# Side-chain edits in a minibinder against a CBS domain-containing protein

The surface covered by the binder was formed by two helices of the target, a CBS domain-containing protein, and the loops that follow them. Isoleucine, valine, alanine and methionine gave it a hydrophobic centre, bordered by charged and polar side chains. The binder was a three-helix minibinder of 72 residues.

Target sequence: MNAKEKVIKVNEVMTPEVKTIDGLATVAEAIQSMKEKKYGALIVDRRDEHDEYGFITVQGIARHVIENNLSPERVHVYEVMNKPVLSVRPDMNIRYAIRLLEQIDHGRALVIKDGKAVGIVTMYDMVIHYMDSNA

Starting binder sequence: SDEKILKALRKSLKKFLKDIIKFLEKKLKSDPKNPKKIKDIIKIAKKALKFVDDMNPKQIKFVVTTFKLLLQ

Folding the sequences together gives this model.
């Protein structure tokens, strides 16, 4: 009766732009970038193909730098970042991407194709599209 | 002079941090849905207050910017 399935892929609902910051940048530069984008987090670029993407958040910076009275011009992004970033494939069915993010209690994932970041997907956007397709 | 300006910036930052703490403590009483994050921000603000008199203008700007981002 309900054998008709609509498969929605991650790449159909993702934001297809990923801006990164270098791990050797300072946390002062990271905060300035976050201010300009009005975003509280950035993806940290890999050093090479054998490395993993990282992420850095305003809360992580505040905890590491402000709480310990460190100089934001002398602390580098790599010292504060978390690595690896949760990632999903662009061709993944969002049903499973939603399940994965819910299981880990994450609000977003990096979308990686052939080892390169190609987008960011959020729980909110996936759930909204999933609900619309099944209404 | 520069020293008088720095003292004014430090005083302004202390007020800014105290206002944030007061606001967030009130929010904890009325909205428990995100208490862990709110408590963490309060903790960081209280520790920042202890260091204000050691901060230079670049650190003061960094702290203000960081808290504005945290509170978005």

All structures and changes in binding described here were computed, and none was measured experimentally.

In the starting model, the binder's third helix laid F62, T66, L69 and L70 across the hydrophobic centre, which included target I31, V58 and I66. Its second helix added packing through I44 and salt bridges from D40 and K43 to target R63 and E67, respectively. Each variant was made from the running best, initially the starting design, and its edits were carried forward only if predicted binding improved.

## I44V, K58N and T65W

The predicted affinity conferred by I to V at position 44, K to N at position 58 and T to W at position 65 trailed that of the running best. Binder I44 had rested against target A62, R63 and I66, and T65 against target I31 and K35, while K58 only grazed target E73. Valine may have loosened the packing, or tryptophan crowded it, but no reliable pose emerged to distinguish these possibilities.

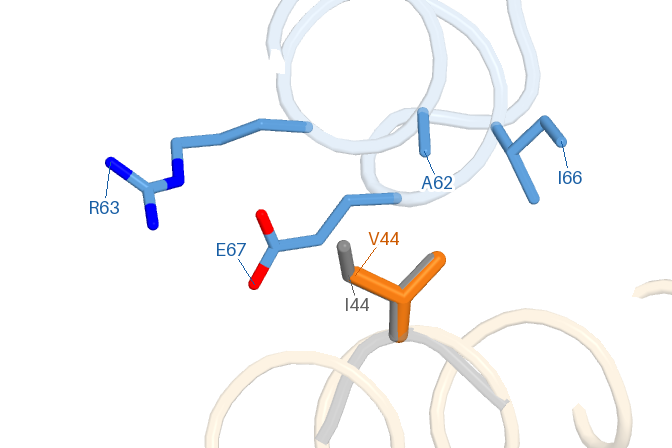
I to V at position 44, with the old side chain in gray, the new one in orange and target A62, R63, I66 and E67 in blue. Dashes in these pictures mark polar contacts in a single prediction; the text follows the consensus of the predictions, so the two can differ.

## K47R and L70S

The variant with K to R at position 47 and L to S at position 70 was expected to bind less tightly than the running best. Binder K47 had lain against target E67, and L70 against target V58 and Q59. The variant could not be placed with confidence. Arginine preserved the charge, so the loss of leucine's hydrophobic bulk seemed the likelier cause.

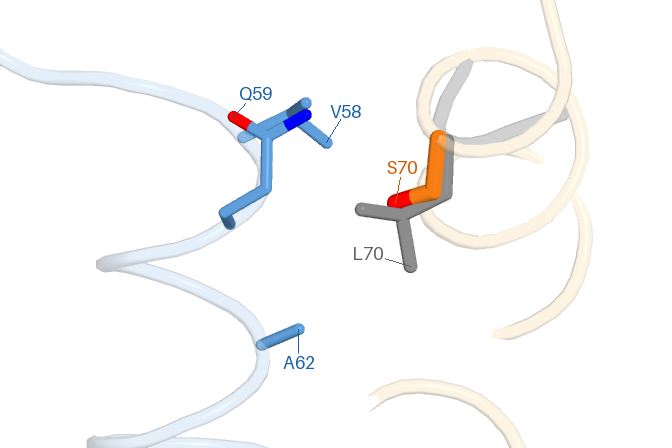
L to S at position 70, beside target V58, Q59 and A62.

## D40N, F62I and V63I

Assessed against the target, D to N at position 40, F to I at position 62 and V to I at position 63 gave a large predicted loss in affinity. Binder F62 had reached across target V27, A28, I31, I61, V65, I66 and P72, with V63 also touching target I66. The new pose was uncertain, but the shorter, branched isoleucine probably could not replace the ring, and neutral asparagine could not keep the salt bridge to target R63.

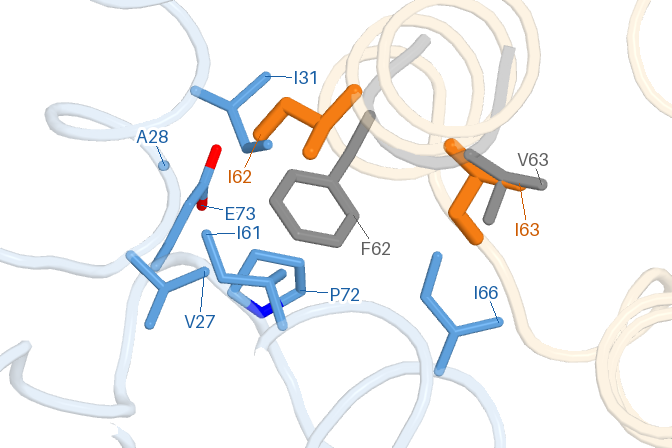
F to I at position 62 and V to I at position 63, near target V27, I31, I61, I66 and P72.

## A48W and F62L

Swapping A to W at position 48 and F to L at position 62 was predicted to leave a far weaker binder. Binder A48 had only brushed target I66, and no dependable pose was found for the variant. Tryptophan may have been too large there, or leucine may have fitted the hydrophobic patch less well than phenylalanine.

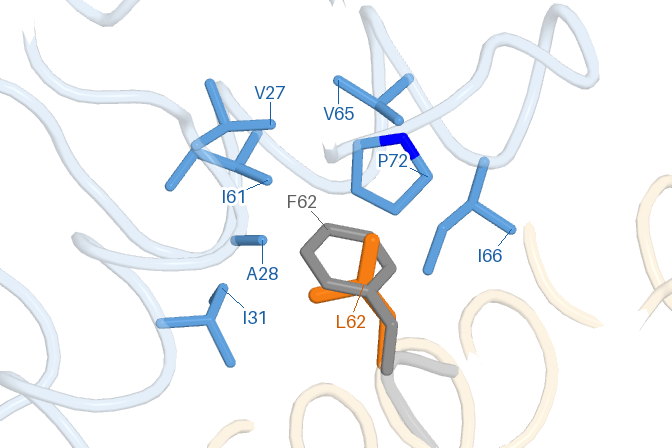
F to L at position 62, laid onto the earlier design's pose, near target V27, I31, V65, I66 and P72.

## K37Y and T65D

The computed affinity conferred by K to Y at position 37 and T to D at position 65 exceeded that of the running best. Binder Y37 leaned on target Q59, which the lysine had scarcely reached. Where T65 had only packed, D65 formed a salt bridge with target K35, perhaps offsetting the like charge of binder K61, now close by. Either edit could have helped, and both were carried forward.

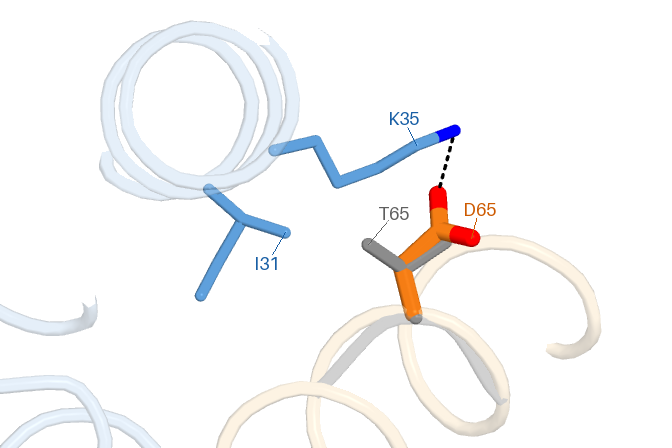
T to D at position 65, beside target I31 and K35.

## K47I and F62N

The variant with K to I at position 47 and F to N at position 62 was expected to bind far less tightly than the new running best. Its contacts could not be assigned reliably. A small polar amide presumably suited the patch around target I31 and V65 poorly, and isoleucine also removed a positive charge from beside target E67.

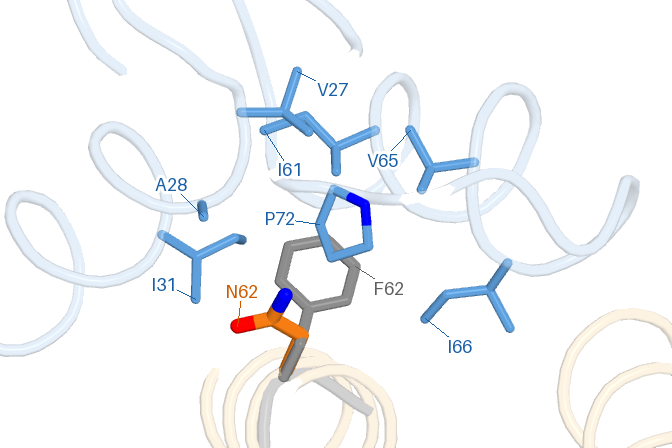
F to N at position 62, laid onto the earlier design's pose, near target V27, I31, V65, I66 and P72.

## Y37E, K61V and L69V

Together, Y to E at position 37, K to V at position 61 and L to V at position 69 gave essentially no change in predicted affinity. Binder E37 hydrogen-bonded to target Q59 instead of packing on it. V61 shed both a hydrogen bond to target Q32 and the like charge near target K35, while the shorter V69 no longer reached target I31. Gains and losses, here and elsewhere, apparently cancelled, and the edits were not kept.

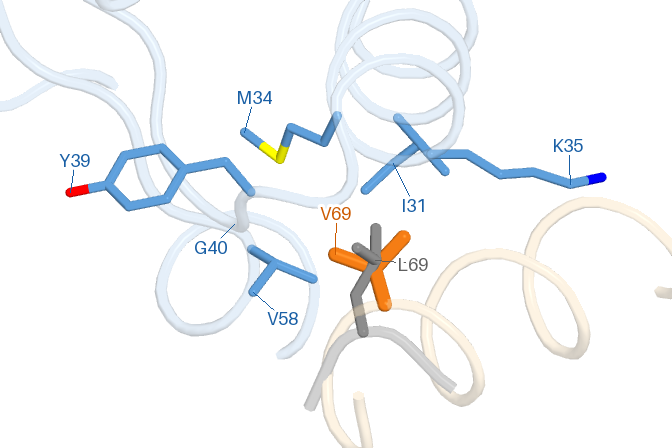
L to V at position 69, among target I31, M34, K35 and V58.

## Y37E and K43Y

Changing Y to E at position 37 and K to Y at position 43 was predicted to weaken binding. This time binder E37 hardly met target Q59. Y43 lay against target R63 and E67 but replaced the salt bridge to the latter with a hydrogen bond, and binder D40 lost its hydrogen bond to target Q59. The new contacts seemingly did not repay these losses.

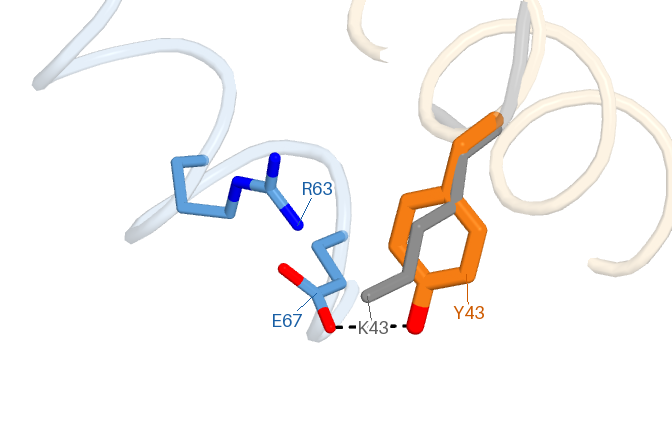
K to Y at position 43, beside target R63 and E67.

## K58A and V63N

With K to A at position 58 and V to N at position 63, modelled affinity surpassed that of the running best. Alanine gave up a salt bridge that binder K58 made with target E73 in the running best, while N63 kept valine's contact with target I66. Binder Q59 gained a hydrogen bond to target N69, possibly reflecting a better fit against that loop, although the edited residues' own contacts did not explain the gain. Both edits were carried forward.

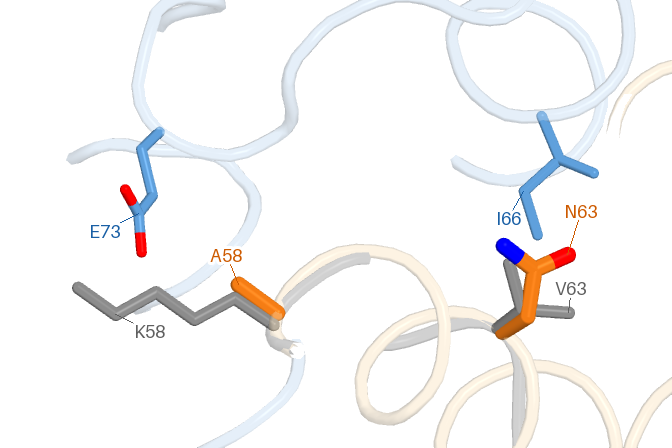
V to N at position 63 and K to A at position 58, with target I66 and E73.

## F51E, Q59K and N63F

The variant with F to E at position 51, Q to K at position 59 and N to F at position 63 was expected to bind much less tightly. Binder E51 largely lost the ring's contact with target N69, although K59 hydrogen-bonded to that residue and to the backbone of target L70. F63 met target V65 and I66, but binder F62 and T66 both lost contact with target I66, and T66 with target I31 too. The added ring may have displaced its neighbours from the hydrophobic centre.

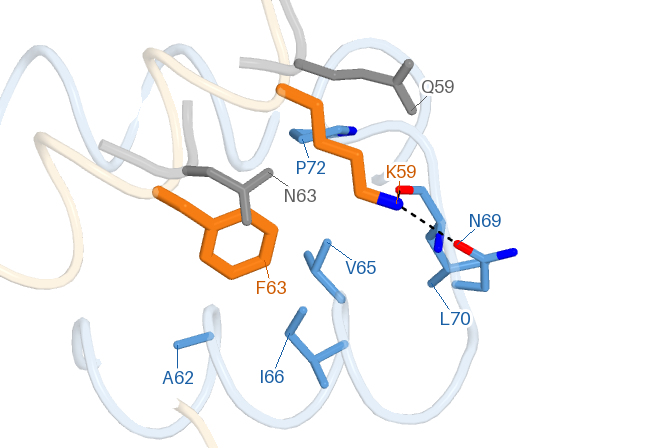
Q to K at position 59 and N to F at position 63, near target V65, I66, N69 and L70.

## Q59Y and N63H

Evaluated against the target, Q to Y at position 59 and N to H at position 63 left predicted affinity about the same. Binder Y59 traded the hydrogen bond to target N69 for one to target S71 and lay along the loop as far as E73, while binder H63 still touched target I66. One set of loop contacts apparently substituted for another, and neither edit was kept.

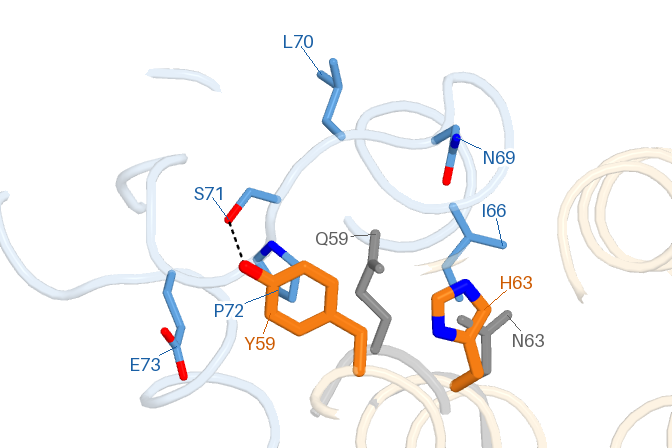
Q to Y at position 59 and N to H at position 63, near target I66, N69, S71, P72 and E73.

## F51Y and L69M

Swapping F to Y at position 51 and L to M at position 69 was predicted to leave a weaker binder. Binder Y51 still rested on target N69, and M69 retained leucine's contacts with target I31, M34 and V58 while adding K35. The contacts did not account for the decline.

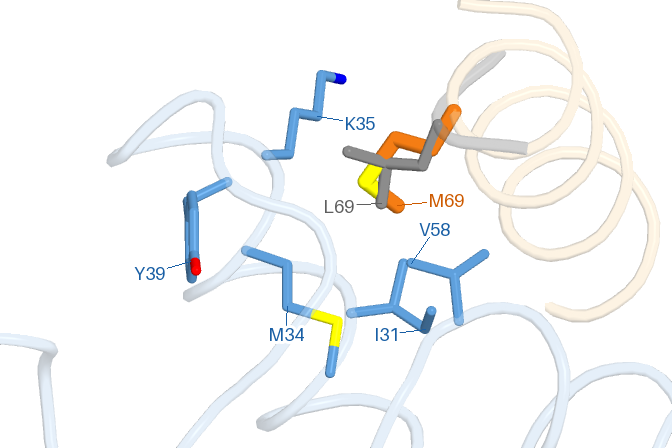
L to M at position 69, among target I31, M34, K35, Y39 and V58.

## D40S, F62M and T66V

The predicted affinity conferred by D to S at position 40, F to M at position 62 and T to V at position 66 exceeded that of the running best. Binder S40 abandoned the polar links to target Q59 and R63. M62 touched fewer residues than the ring had, but held target I31, V65, I66 and P72. V66 replaced threonine's hydroxyl with a methyl group and added target V58 to its contacts with target I31, A62 and I66. A less polar centre plausibly helped, though no edit was isolated. All three were carried forward.

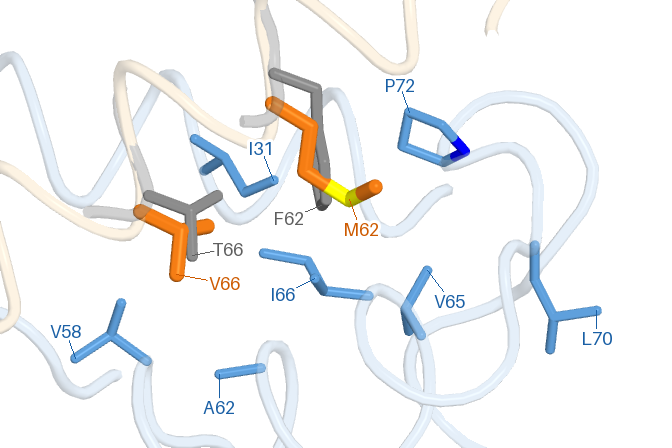
F to M at position 62 and T to V at position 66, against target I31, V58, A62, V65, I66 and P72.

## F51M and D54Q

The variant with F to M at position 51 and D to Q at position 54 was expected to bind less tightly than the new running best. Binder M51 still met target N69, and Q54, like the aspartate, only skimmed it. A flat ring may cover that amide better than a flexible chain, but the contacts showed no clear cause.

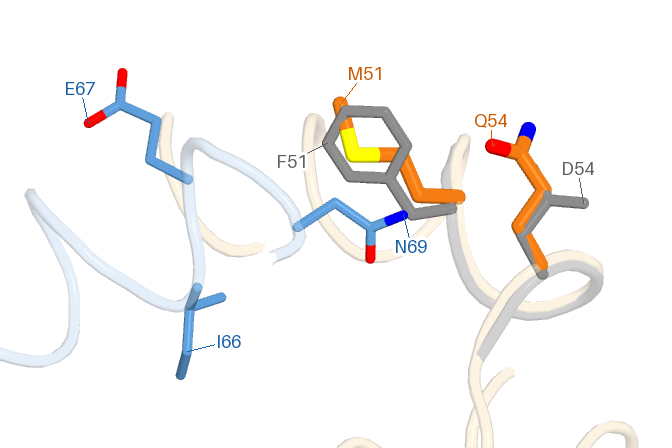
F to M at position 51 and D to Q at position 54, near target I66, E67 and N69.

## I44F, K47R and M62R

Combining I to F at position 44, K to R at position 47 and M to R at position 62 gave a large computed loss in affinity. Binder I44 had packed against target A62 and I66, and K47 had formed a salt bridge with target E67. No trustworthy pose remained. Burying arginine's charge in the hydrophobic site of binder M62 was a likely cost, though the other edits may have contributed.

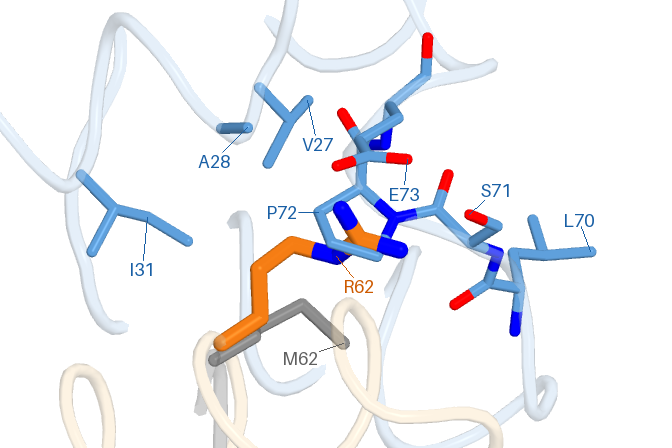
M to R at position 62, laid onto the earlier design's pose, near target V27, A28, I31 and P72.

## I41V and V66A

Changing I to V at position 41 and V to A at position 66 was predicted to weaken the binder. Neither residue at position 41 made lasting contact with the target. Binder A66 scarcely reached target I31, V58 and I66 and lost target A62, suggesting that alanine left unfilled the space that valine had occupied.

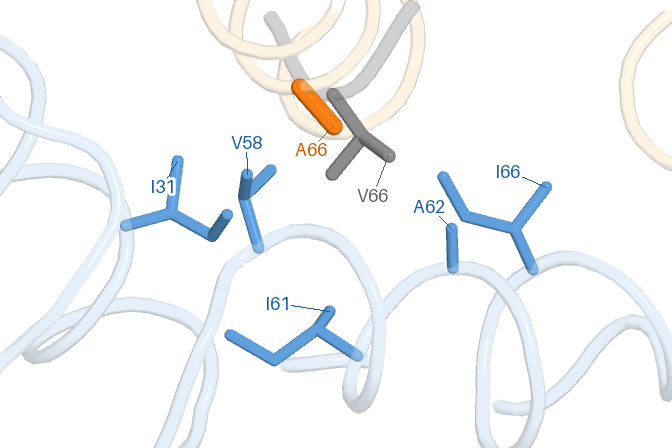
V to A at position 66, among target I31, V58, I61, A62 and I66.

## Y37I and I44F

With Y to I at position 37 and I to F at position 44, modelled affinity fell short of the running best. Binder I37 lost the contact with target Q59. F44 kept target A62 but exchanged target I66 for the charged R63 and E67, and binder V66 lost target A62. The ring may have been too bulky to sit where isoleucine had.

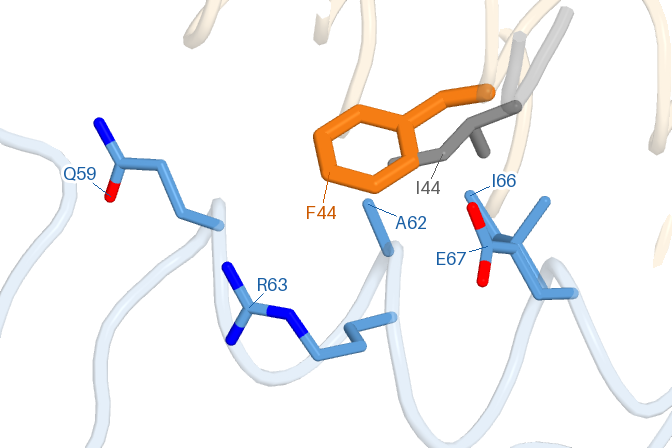
I to F at position 44, near target A62, R63, I66 and E67.

## I20T and Y37R

The variant with I to T at position 20 and Y to R at position 37 was expected to bind about as well as the running best. Position 20, in the binder's first helix, had no stable target contact before or after. R37 only grazed target Q59, suggesting that tyrosine's packing there was dispensable. The edits were not kept.

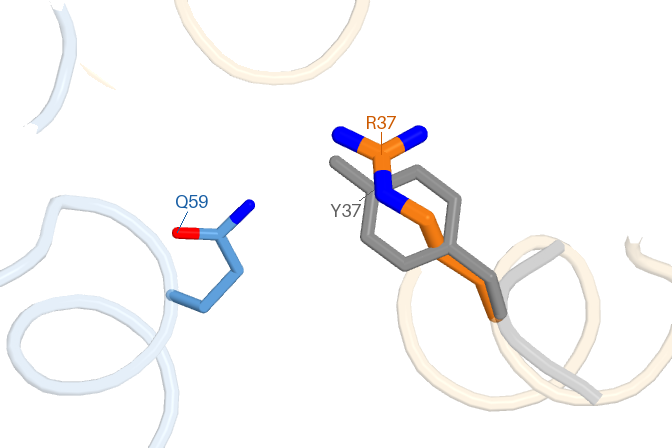
Y to R at position 37, beside target Q59.

## K43L and M62N

Together, K to L at position 43 and M to N at position 62 produced a large predicted loss in affinity. Binder L43 could not keep the salt bridge to target E67, and N62 retained only target P72, losing I31, V65 and I66. Binder A58 and Q59 also lost packing against the target loop. As before, asparagine appeared too short and polar for this site.

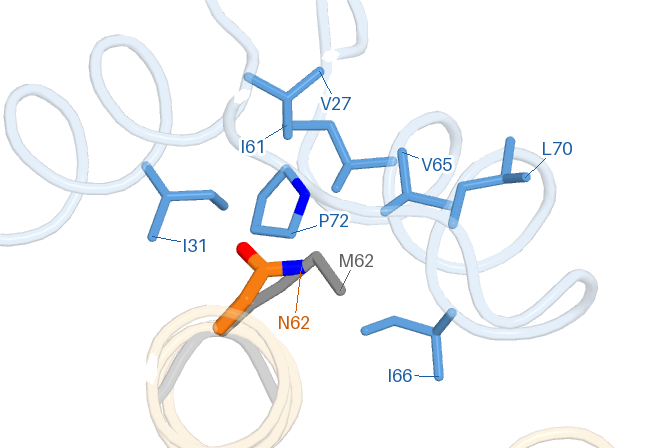
M to N at position 62, near target I31, V65, I66 and P72.

## The final design and what the target favored

The best design overall combined K to Y at position 37, D to S at position 40, K to A at position 58, F to M at position 62, V to N at position 63, T to D at position 65 and T to V at position 66. It was predicted to bind far better than the starting design, with a confidently modelled interface.

Final binder sequence: SDEKILKALRKSLKKFLKDIIKFLEKKLKSDPKNPKYIKSIIKIAKKALKFVDDMNPAQIKMNVDVFKLLLQ

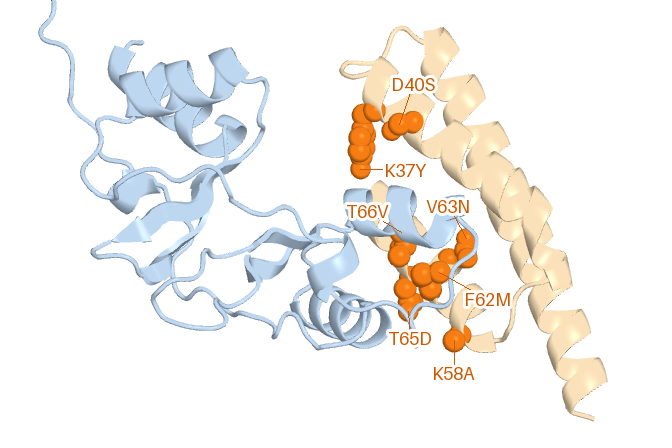
The final complex, with the target in pale blue, the binder in pale orange and side chains that differ from the start as orange spheres.

Because every variant combined edits, preferences at single positions remained inferences. The predictions favored a hydrophobic face on the binder's third helix, with methionine or phenylalanine at position 62, valine at 66 and leucines at 69 and 70, covering target I31, M34, V58 and I66. Binder I44 and F51 supported it from the second helix.

At the border, the predictions favored complementary polar groups: aspartate at binder position 65 facing target K35, lysines at 43 and 47 facing target E67, and a hydrogen-bonding residue at 59 against the target loop. Alanine suited binder position 58 and asparagine or histidine suited 63, while 37 tolerated some variety and 40 did not need a salt bridge.

The predictions argued most consistently against asparagine, arginine, isoleucine or leucine at binder position 62, where shape seemed to matter as well as hydrophobicity. They also disfavored variants that shrank positions 66 or 70, resized 44, replaced F51 or K43, or put bulky aromatic rings at 48, 63 or 65.